The surface this nanobody is modelled against is a patch of helices, strand and loops on the recombination protein NinB from Pseudomonadota, of which the sequence here may be a single domain. Every structure and outcome below comes from computer prediction, with nothing measured in an experiment.

The target: MRDAIAAKQLWAFLRANWHALAVAGKPLAVTVAEHKAKRSGEQNRLYWALLAEVAESAWVDGRQFSRDAWHAHFAGEFIGFEETPGGHRVPISTTTLSVAEFSTYIERVQQYASEHLGIETCIA

The starting nanobody: QVQLQESGGGLVQAGGSLRLSCAASGTISRYNRMGWYRQAPGKQREWVAGILGGGLPAYADFVKGRFTISRDNAKNTVFLQMNSLKPEDTAVYYCNRSYSSDDVDNGPWGKGTQVTVSS

Predicted starting complex, target first:
Amino acid sequence: MRDAIAAKQLWAFLRANWHALAVAGKPLAVTVAEHKAKRSGEQNRLYWALLAEVAESAWVDGRQFSRDAWHAHFAGEFIGFEETPGGHRVPISTTTLSVAEFSTYIERVQQYASEHLGIETCIA
Amino acid sequence: QVQLQESGGGLVQAGGSLRLSCAASGTISRYNRMGWYRQAPGKQREWVAGILGGGLPAYADFVKGRFTISRDNAKNTVFLQMNSLKPEDTAVYYCNRSYSSDDVDNGPWGKGTQVTVSS
């Protein structure tokens, strides 16, 4: 069931802003879709805590890598990547994952850290 | 344009097994998630299992432990191994590819393959 208050707020925003933005050459685009839960804030916090631990503890060929570098590595390997117009690869965001998919992804990252990096992690 | 073809359905007794295949025409990249969905008469289509571009599987709670999803990117094919089938699993099974879990309803959808589980 839709929330009537949210609908009124959206309409009020559109009515107040559409003309000024269109005149400025920045017209609004509106997408209407069925709302679906993607992932929880708790899963996201656990994931980034795991990456921070990997970044602090893991050494690959005498080097350490940042949390963001490990993110790009794991996301690219386990989720996938896409190419930019310049031919570079970018990892597919974890925000594209459902709760179930993200849970499996996190478990796989934990398994990788344990088996290949020698890092014991605990996710509560 | 990518087309999806499901196969492997049929009639099976409860407790039996089937292996579904979904062949895609056209190029599949590593960023394409693939999924299996099902729709029984009078019900909404529901997600069964998915596999990410990197090969990572996920399952709906109701099929956990009974079904296994896999993919062969070289053959542009996704499989669903269905074991311990129950009459409740009777449905038309569809495969789908998408970039995000939010995009699944936008297609493309195959024609589906009928799975019928007798008691």

Residues are numbered sequentially along each chain, without an antibody numbering scheme. Each trial changes the parent sequence, meaning the best binder so far. At first that is the starting nanobody, which the model cannot place on NinB with confidence.

What does R30H+Y99F+D102P do? It is expected to hurt. The changes shorten a basic CDR1 side chain and take a hydroxyl and a negative charge from CDR3. Neither version docks reliably, so contacts cannot say why.

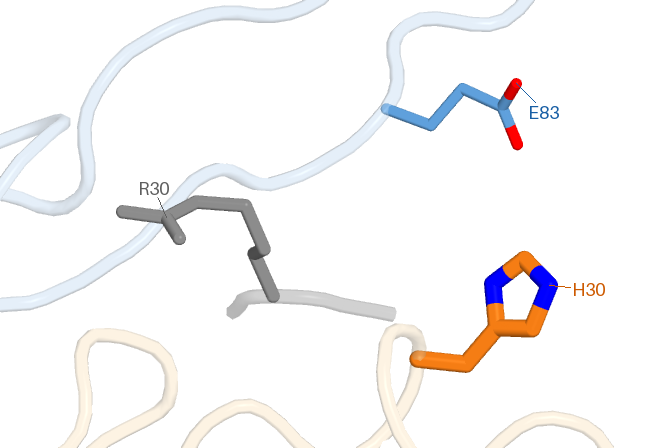
R30H is shown in an overlay near target Glu83, with the old side chain gray, the new one orange and target residues blue. Throughout, dashed lines are the polar contacts of just the one model drawn; some don't hold up in repeat predictions, and the text doesn't count them.

How does N32P+G53A+S101A fare? This variant is less likely to bind, by the model. Proline restricts the CDR1 backbone, while alanines replace a CDR2 glycine and a CDR3 serine. The placement remains uncertain.

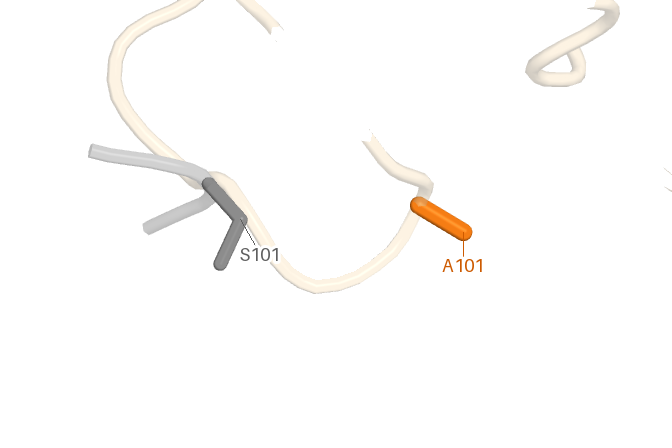
S101A is shown in an overlay, with no target residue close enough to draw.

What comes of Y31F+P57G? The modelled interaction gets weaker. CDR1 loses a hydroxyl and CDR2 trades rigid proline for flexible glycine, but there are no dependable contacts to compare.

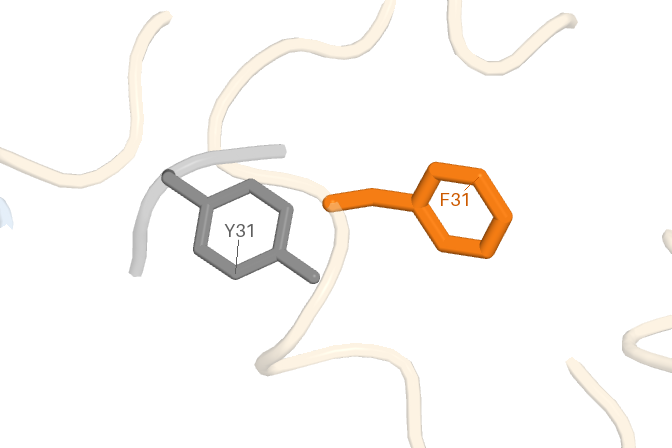
Y31F appears in an overlay, with no target residue within drawing range.

What about Y99E+S100G+D105S, all in CDR3? The set is expected to hurt. It removes an aromatic ring, loosens the backbone and moves a negative charge along the loop, and the binder still finds no clear position.

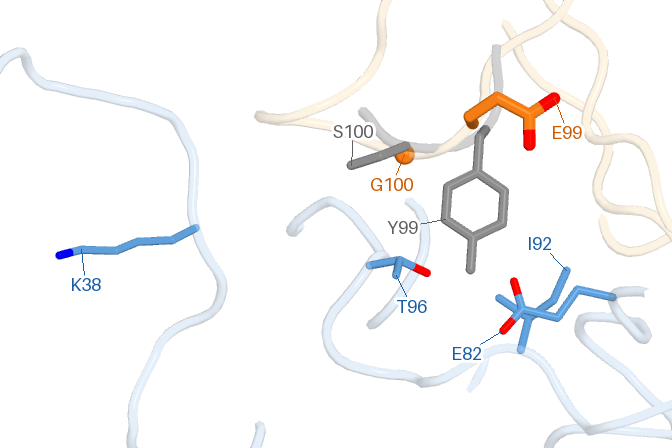
Y99E and S100G are drawn with target Lys38, Glu82, Ile92 and Thr96.

How does the model respond to R30I+L52F+G53Y? It finds binding less likely. A hydrophobic residue in CDR1 and two aromatic rings in CDR2 add surface that could be buried, yet no convincing complex forms.

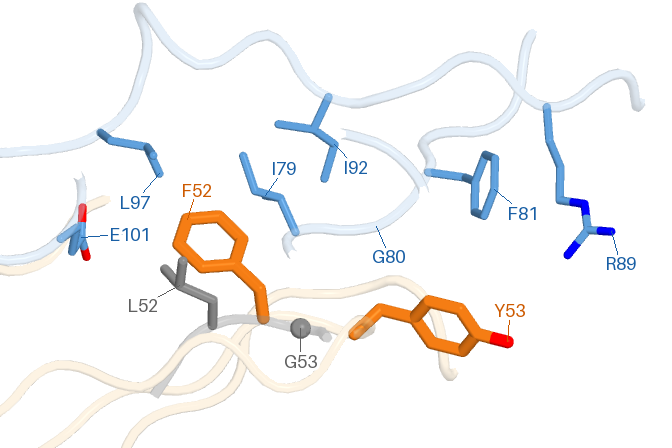
L52F and G53Y are shown with target residues including Ile79, Phe81, Leu97 and Glu101.

And R30I+S101N+D102Y? The modelled interaction weakens. CDR1 loses a positive charge, and CDR3 gains an amide and exchanges an acid for a ring. With the docking unresolved, the cause is unknown.

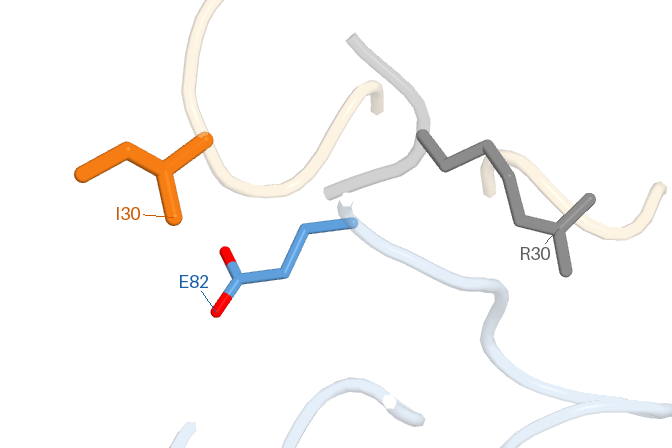
R30I is shown in an overlay beside target Glu82.

What is the effect of R30E+G53L? The pair is expected to hurt. It reverses a CDR1 charge and adds bulk to CDR2, again without a trustworthy interface to interpret.

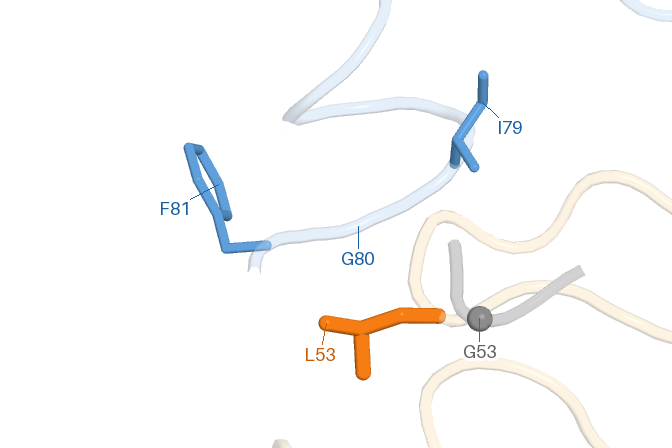
G53L is drawn with target Ile79, Gly80 and Phe81.

Where does S100D+D102M+D105W lead? By the model, to a design less likely to bind. CDR3 gains an aspartate and swaps two others for large hydrophobic residues. Its place on the target stays undefined, and the starting nanobody remains the parent sequence.

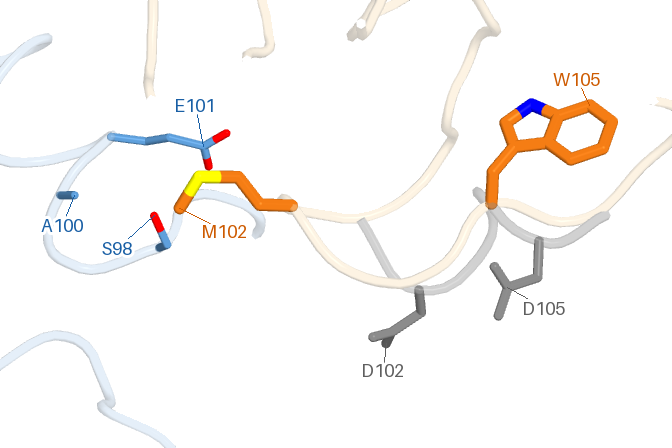
D102M and D105W appear in an overlay with target Ser98, Ala100 and Glu101.

What happens with M34G+G54K? The modelled interaction gets much stronger, and a confident complex appears. In CDR2, Lys54 lies against the target stretch from Glu77 to Phe81, and its backbone hydrogen-bonds to that of target Ile79. Lysine plausibly suits this spot, with a long hydrocarbon stem for packing and a positive tip for an acidic neighbourhood. Gly34 in CDR1 makes no consistent contact, but it could alter the loop's shape, so the credit cannot be divided. Both changes enter the parent sequence.

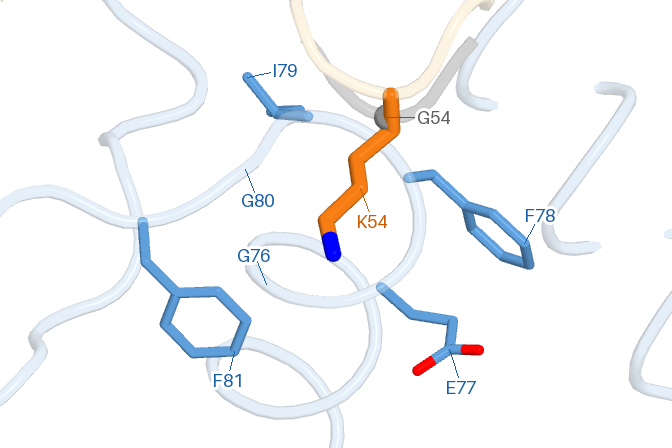
G54K is shown against target Gly76 through Phe81.

How does L52T+G53A+S101A compare? It is expected to help. The binder's Leu52 rested against target Ile79, Leu97 and Glu101. The smaller Thr52 keeps the Ile79 contact and hydrogen-bonds to the backbone of target Phe78. Where Gly53 only grazed target Ile79, Ala53 forms a backbone hydrogen bond with it.

In CDR3, Ala101 gives up serine's side-chain bonds to the backbone of target Thr96 and Ser98, but keeps its own backbone bond to Thr96 and its packing on Ser98. Closer backbone pairing by CDR2 may outweigh that loss. All three changes are kept, although both alanines were part of an unfavorable set in trial 2.

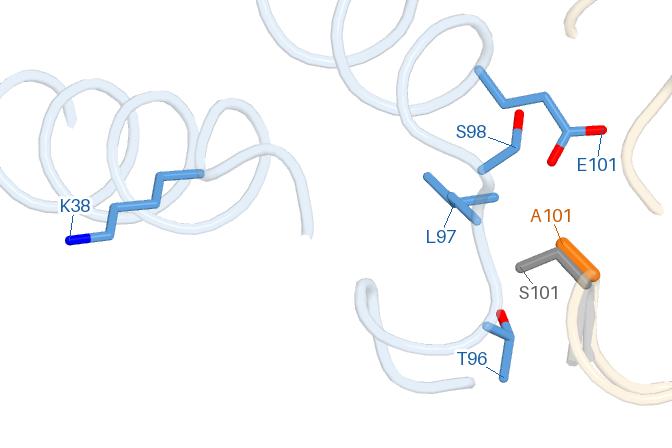
S101A is drawn with target Lys38, Thr96, Leu97, Ser98 and Glu101.

What does K54E+Y99R bring? A weaker modelled interaction. The binder's Glu54 retains the backbone bond and the packing on target Phe78 and Ile79, but loses Glu77, Gly80 and Phe81, perhaps because it is shorter and repelled by Glu77. In CDR3, Tyr99 hydrogen-bonded to target Glu82 and packed against Glu82, Ile92 and Thr96, whereas Arg99 offers only a salt bridge to Glu82. The new charge pair apparently cannot repay the packing lost at the two positions.

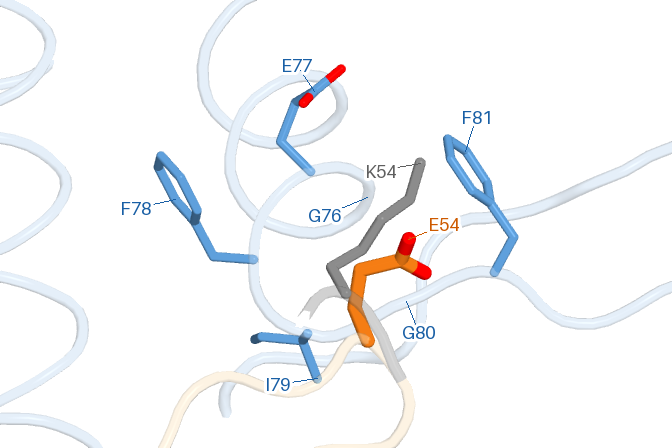
K54E is shown beside target Gly76 through Phe81.

What follows from G50P+Y99F+D102N? The design is more likely to bind, by the model. In CDR2, Pro50 packs against target Glu101, which glycine only brushed. Phe99 loses tyrosine's hydrogen bond yet keeps its packing on target Glu82, Ile92 and Thr96, suggesting that the ring matters more than the hydroxyl. Asn102 lightly touches target Thr95, where aspartate had no lasting contact.

Elsewhere, the backbone of binder Pro57 gains a hydrogen bond to target Thr104, and binder Ala58 settles against target Ala100. Proline at 50 may help shape CDR2 for this fit, though no change is tested alone. All three join the parent sequence.

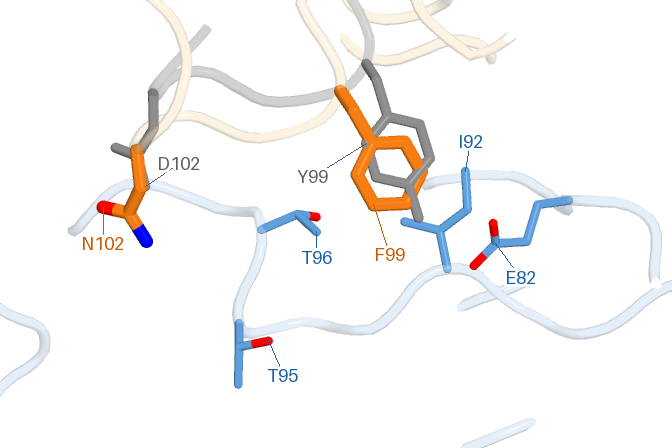
Y99F and D102N are drawn with target Glu82, Ile92, Thr95 and Thr96.

How does P50E+F99W+S100T turn out? It is expected to hurt badly, and the model can no longer place the binder reliably. Glu50 puts an acid where proline met target Glu101, which could cause repulsion. The larger Trp99 and branched Thr100 might also crowd target Thr96, which both their predecessors packed against.

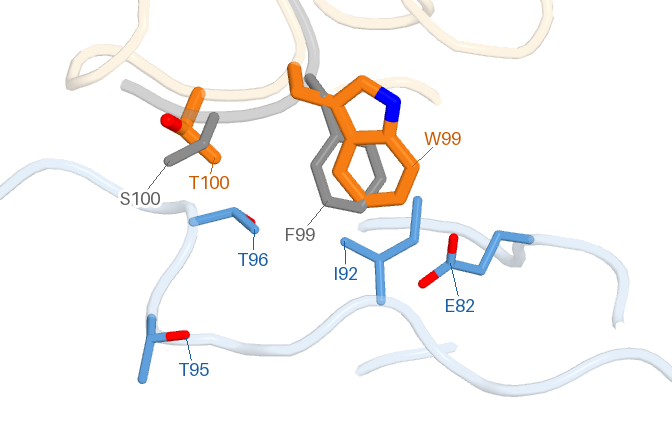
F99W and S100T appear in an overlay with target Glu82, Ile92, Thr95 and Thr96.

What does the model make of R33K+P50F+K54R? Binding becomes far less likely, with no dependable complex. In the parent sequence, Arg33 of CDR1 forms a salt bridge with target Glu101, Pro50 packs on that same residue, and Lys54 lines target Glu77 to Phe81. Both positive charges survive, so the trouble may lie in their altered reach and shape, or in the bulk of Phe50.

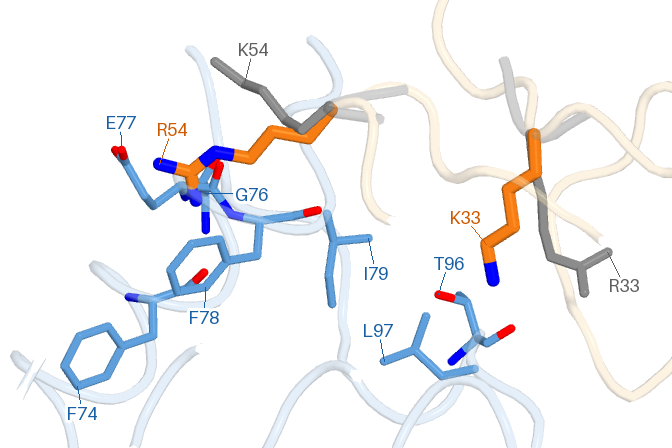
K54R and R33K are shown in an overlay with target residues including Glu77, Phe78, Ile79 and Leu97.

What about L56F+P57R+S100L? The modelled interaction gets much weaker and the docking turns uncertain. The binder's Leu56 had nestled against target Thr104, Tyr105 and Arg108, with Pro57 bonded to Thr104 and Ser100 against Thr96. Every replacement is larger, so crowding is plausible, and Arg57 also removes proline's backbone restraint.

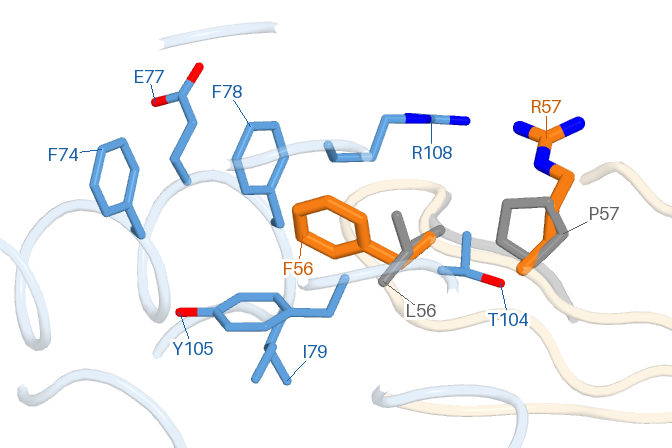
L56F and P57R appear in an overlay with target residues including Phe78, Thr104, Tyr105 and Arg108.

What is the result of N32F+T52V? The pair is expected to hurt greatly, and the binder loses its defined position. Valine resembles threonine in shape but lacks the hydroxyl for Thr52's bond to the backbone of target Phe78. In CDR1, Phe32 brings a large ring where asparagine just reached target Phe81 and Ile92. Either could be responsible.

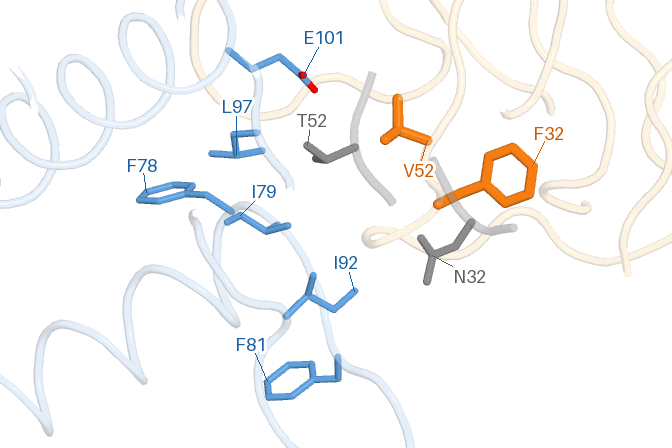
T52V and N32F are shown in an overlay with target residues including Phe78, Ile79, Phe81 and Ile92.

How does L56I+A58S+F99Y perform? The variant is much less likely to bind, by the model, and has no reliable placement. Ile56 branches differently from the leucine that fitted the target helix, and Ser58 adds polarity where alanine packed on target Ala100 and Glu101. Tyr99 was accommodated in earlier complexes, so suspicion leans toward CDR2, although the contacts do not explain so large a drop.

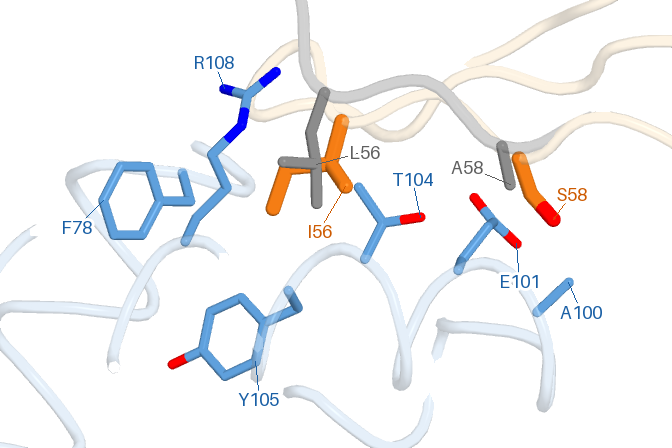
L56I and A58S appear in an overlay with target residues including Ala100, Glu101, Thr104, Tyr105 and Arg108.

And P50I+F99K? The modelled interaction weakens, though the binder stays docked. Ile50 still packs on target Glu101, but Lys99 merely skims target Thr96 and loses the ring's contacts with Glu82 and Ile92. The binder's Arg30 switches its salt bridge from target Glu82 to Glu83, and its Tyr31 now meets target Phe81 and Glu82. Meanwhile, binder Leu56 and Pro57 lose their hold on target Thr104. The interface seems to shift, and as in trial 11, a variant with a basic residue at 99 falls short of its parent sequence.

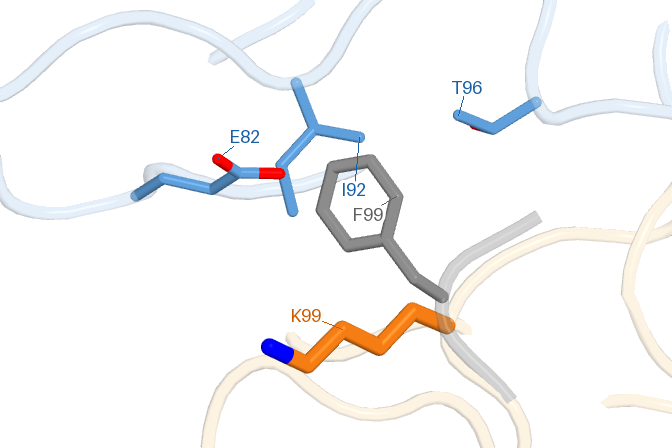
F99K is drawn with target Glu82, Ile92 and Thr96.

The best design overall comes from trial 12 and carries M34G+G50P+L52T+G53A+G54K+Y99F+S101A+D102N. It has a confidently predicted interface and is far more likely to bind than the starting nanobody, by the model.

Its sequence: QVQLQESGGGLVQAGGSLRLSCAASGTISRYNRGGWYRQAPGKQREWVAPITAKGLPAYADFVKGRFTISRDNAKNTVFLQMNSLKPEDTAVYYCNRSFSANDVDNGPWGKGTQVTVSS

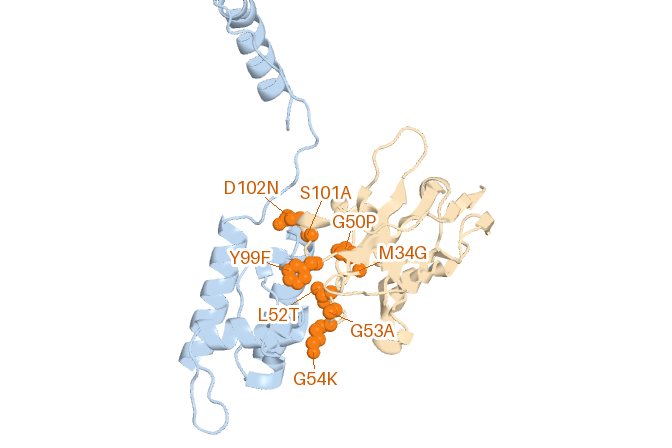
The whole final complex shows the target in pale blue and the binder in pale orange, with side chains that differ from the start as orange spheres.

The predictions favor a binder whose CDR2 pairs with the target's backbone at Phe78 and Ile79, using a hydroxyl at binder position 52, a small residue at 53 and lysine at 54. Against the target helix running from Ala100 to Arg108, they favor the binder's Pro50, Leu56, Pro57 and Ala58, supported by framework Trp47. CDR1 supplies Arg30 and Arg33 for salt bridges to target Glu82 and Glu101, respectively. In CDR3, phenylalanine at 99 covers target Glu82, Ile92 and Thr96, while small residues at 100 and 101 sit close to target Thr96 and Ser98.

They disfavor variants with acids at binder positions 50 or 54, a basic residue in place of the ring at 99, no hydroxyl at 52, or extra bulk at 32, 56 and 100. Even substitutions that look conservative appear in sets that lose the modelled complex. Because every trial combines changes, each preference for a single position remains an inference.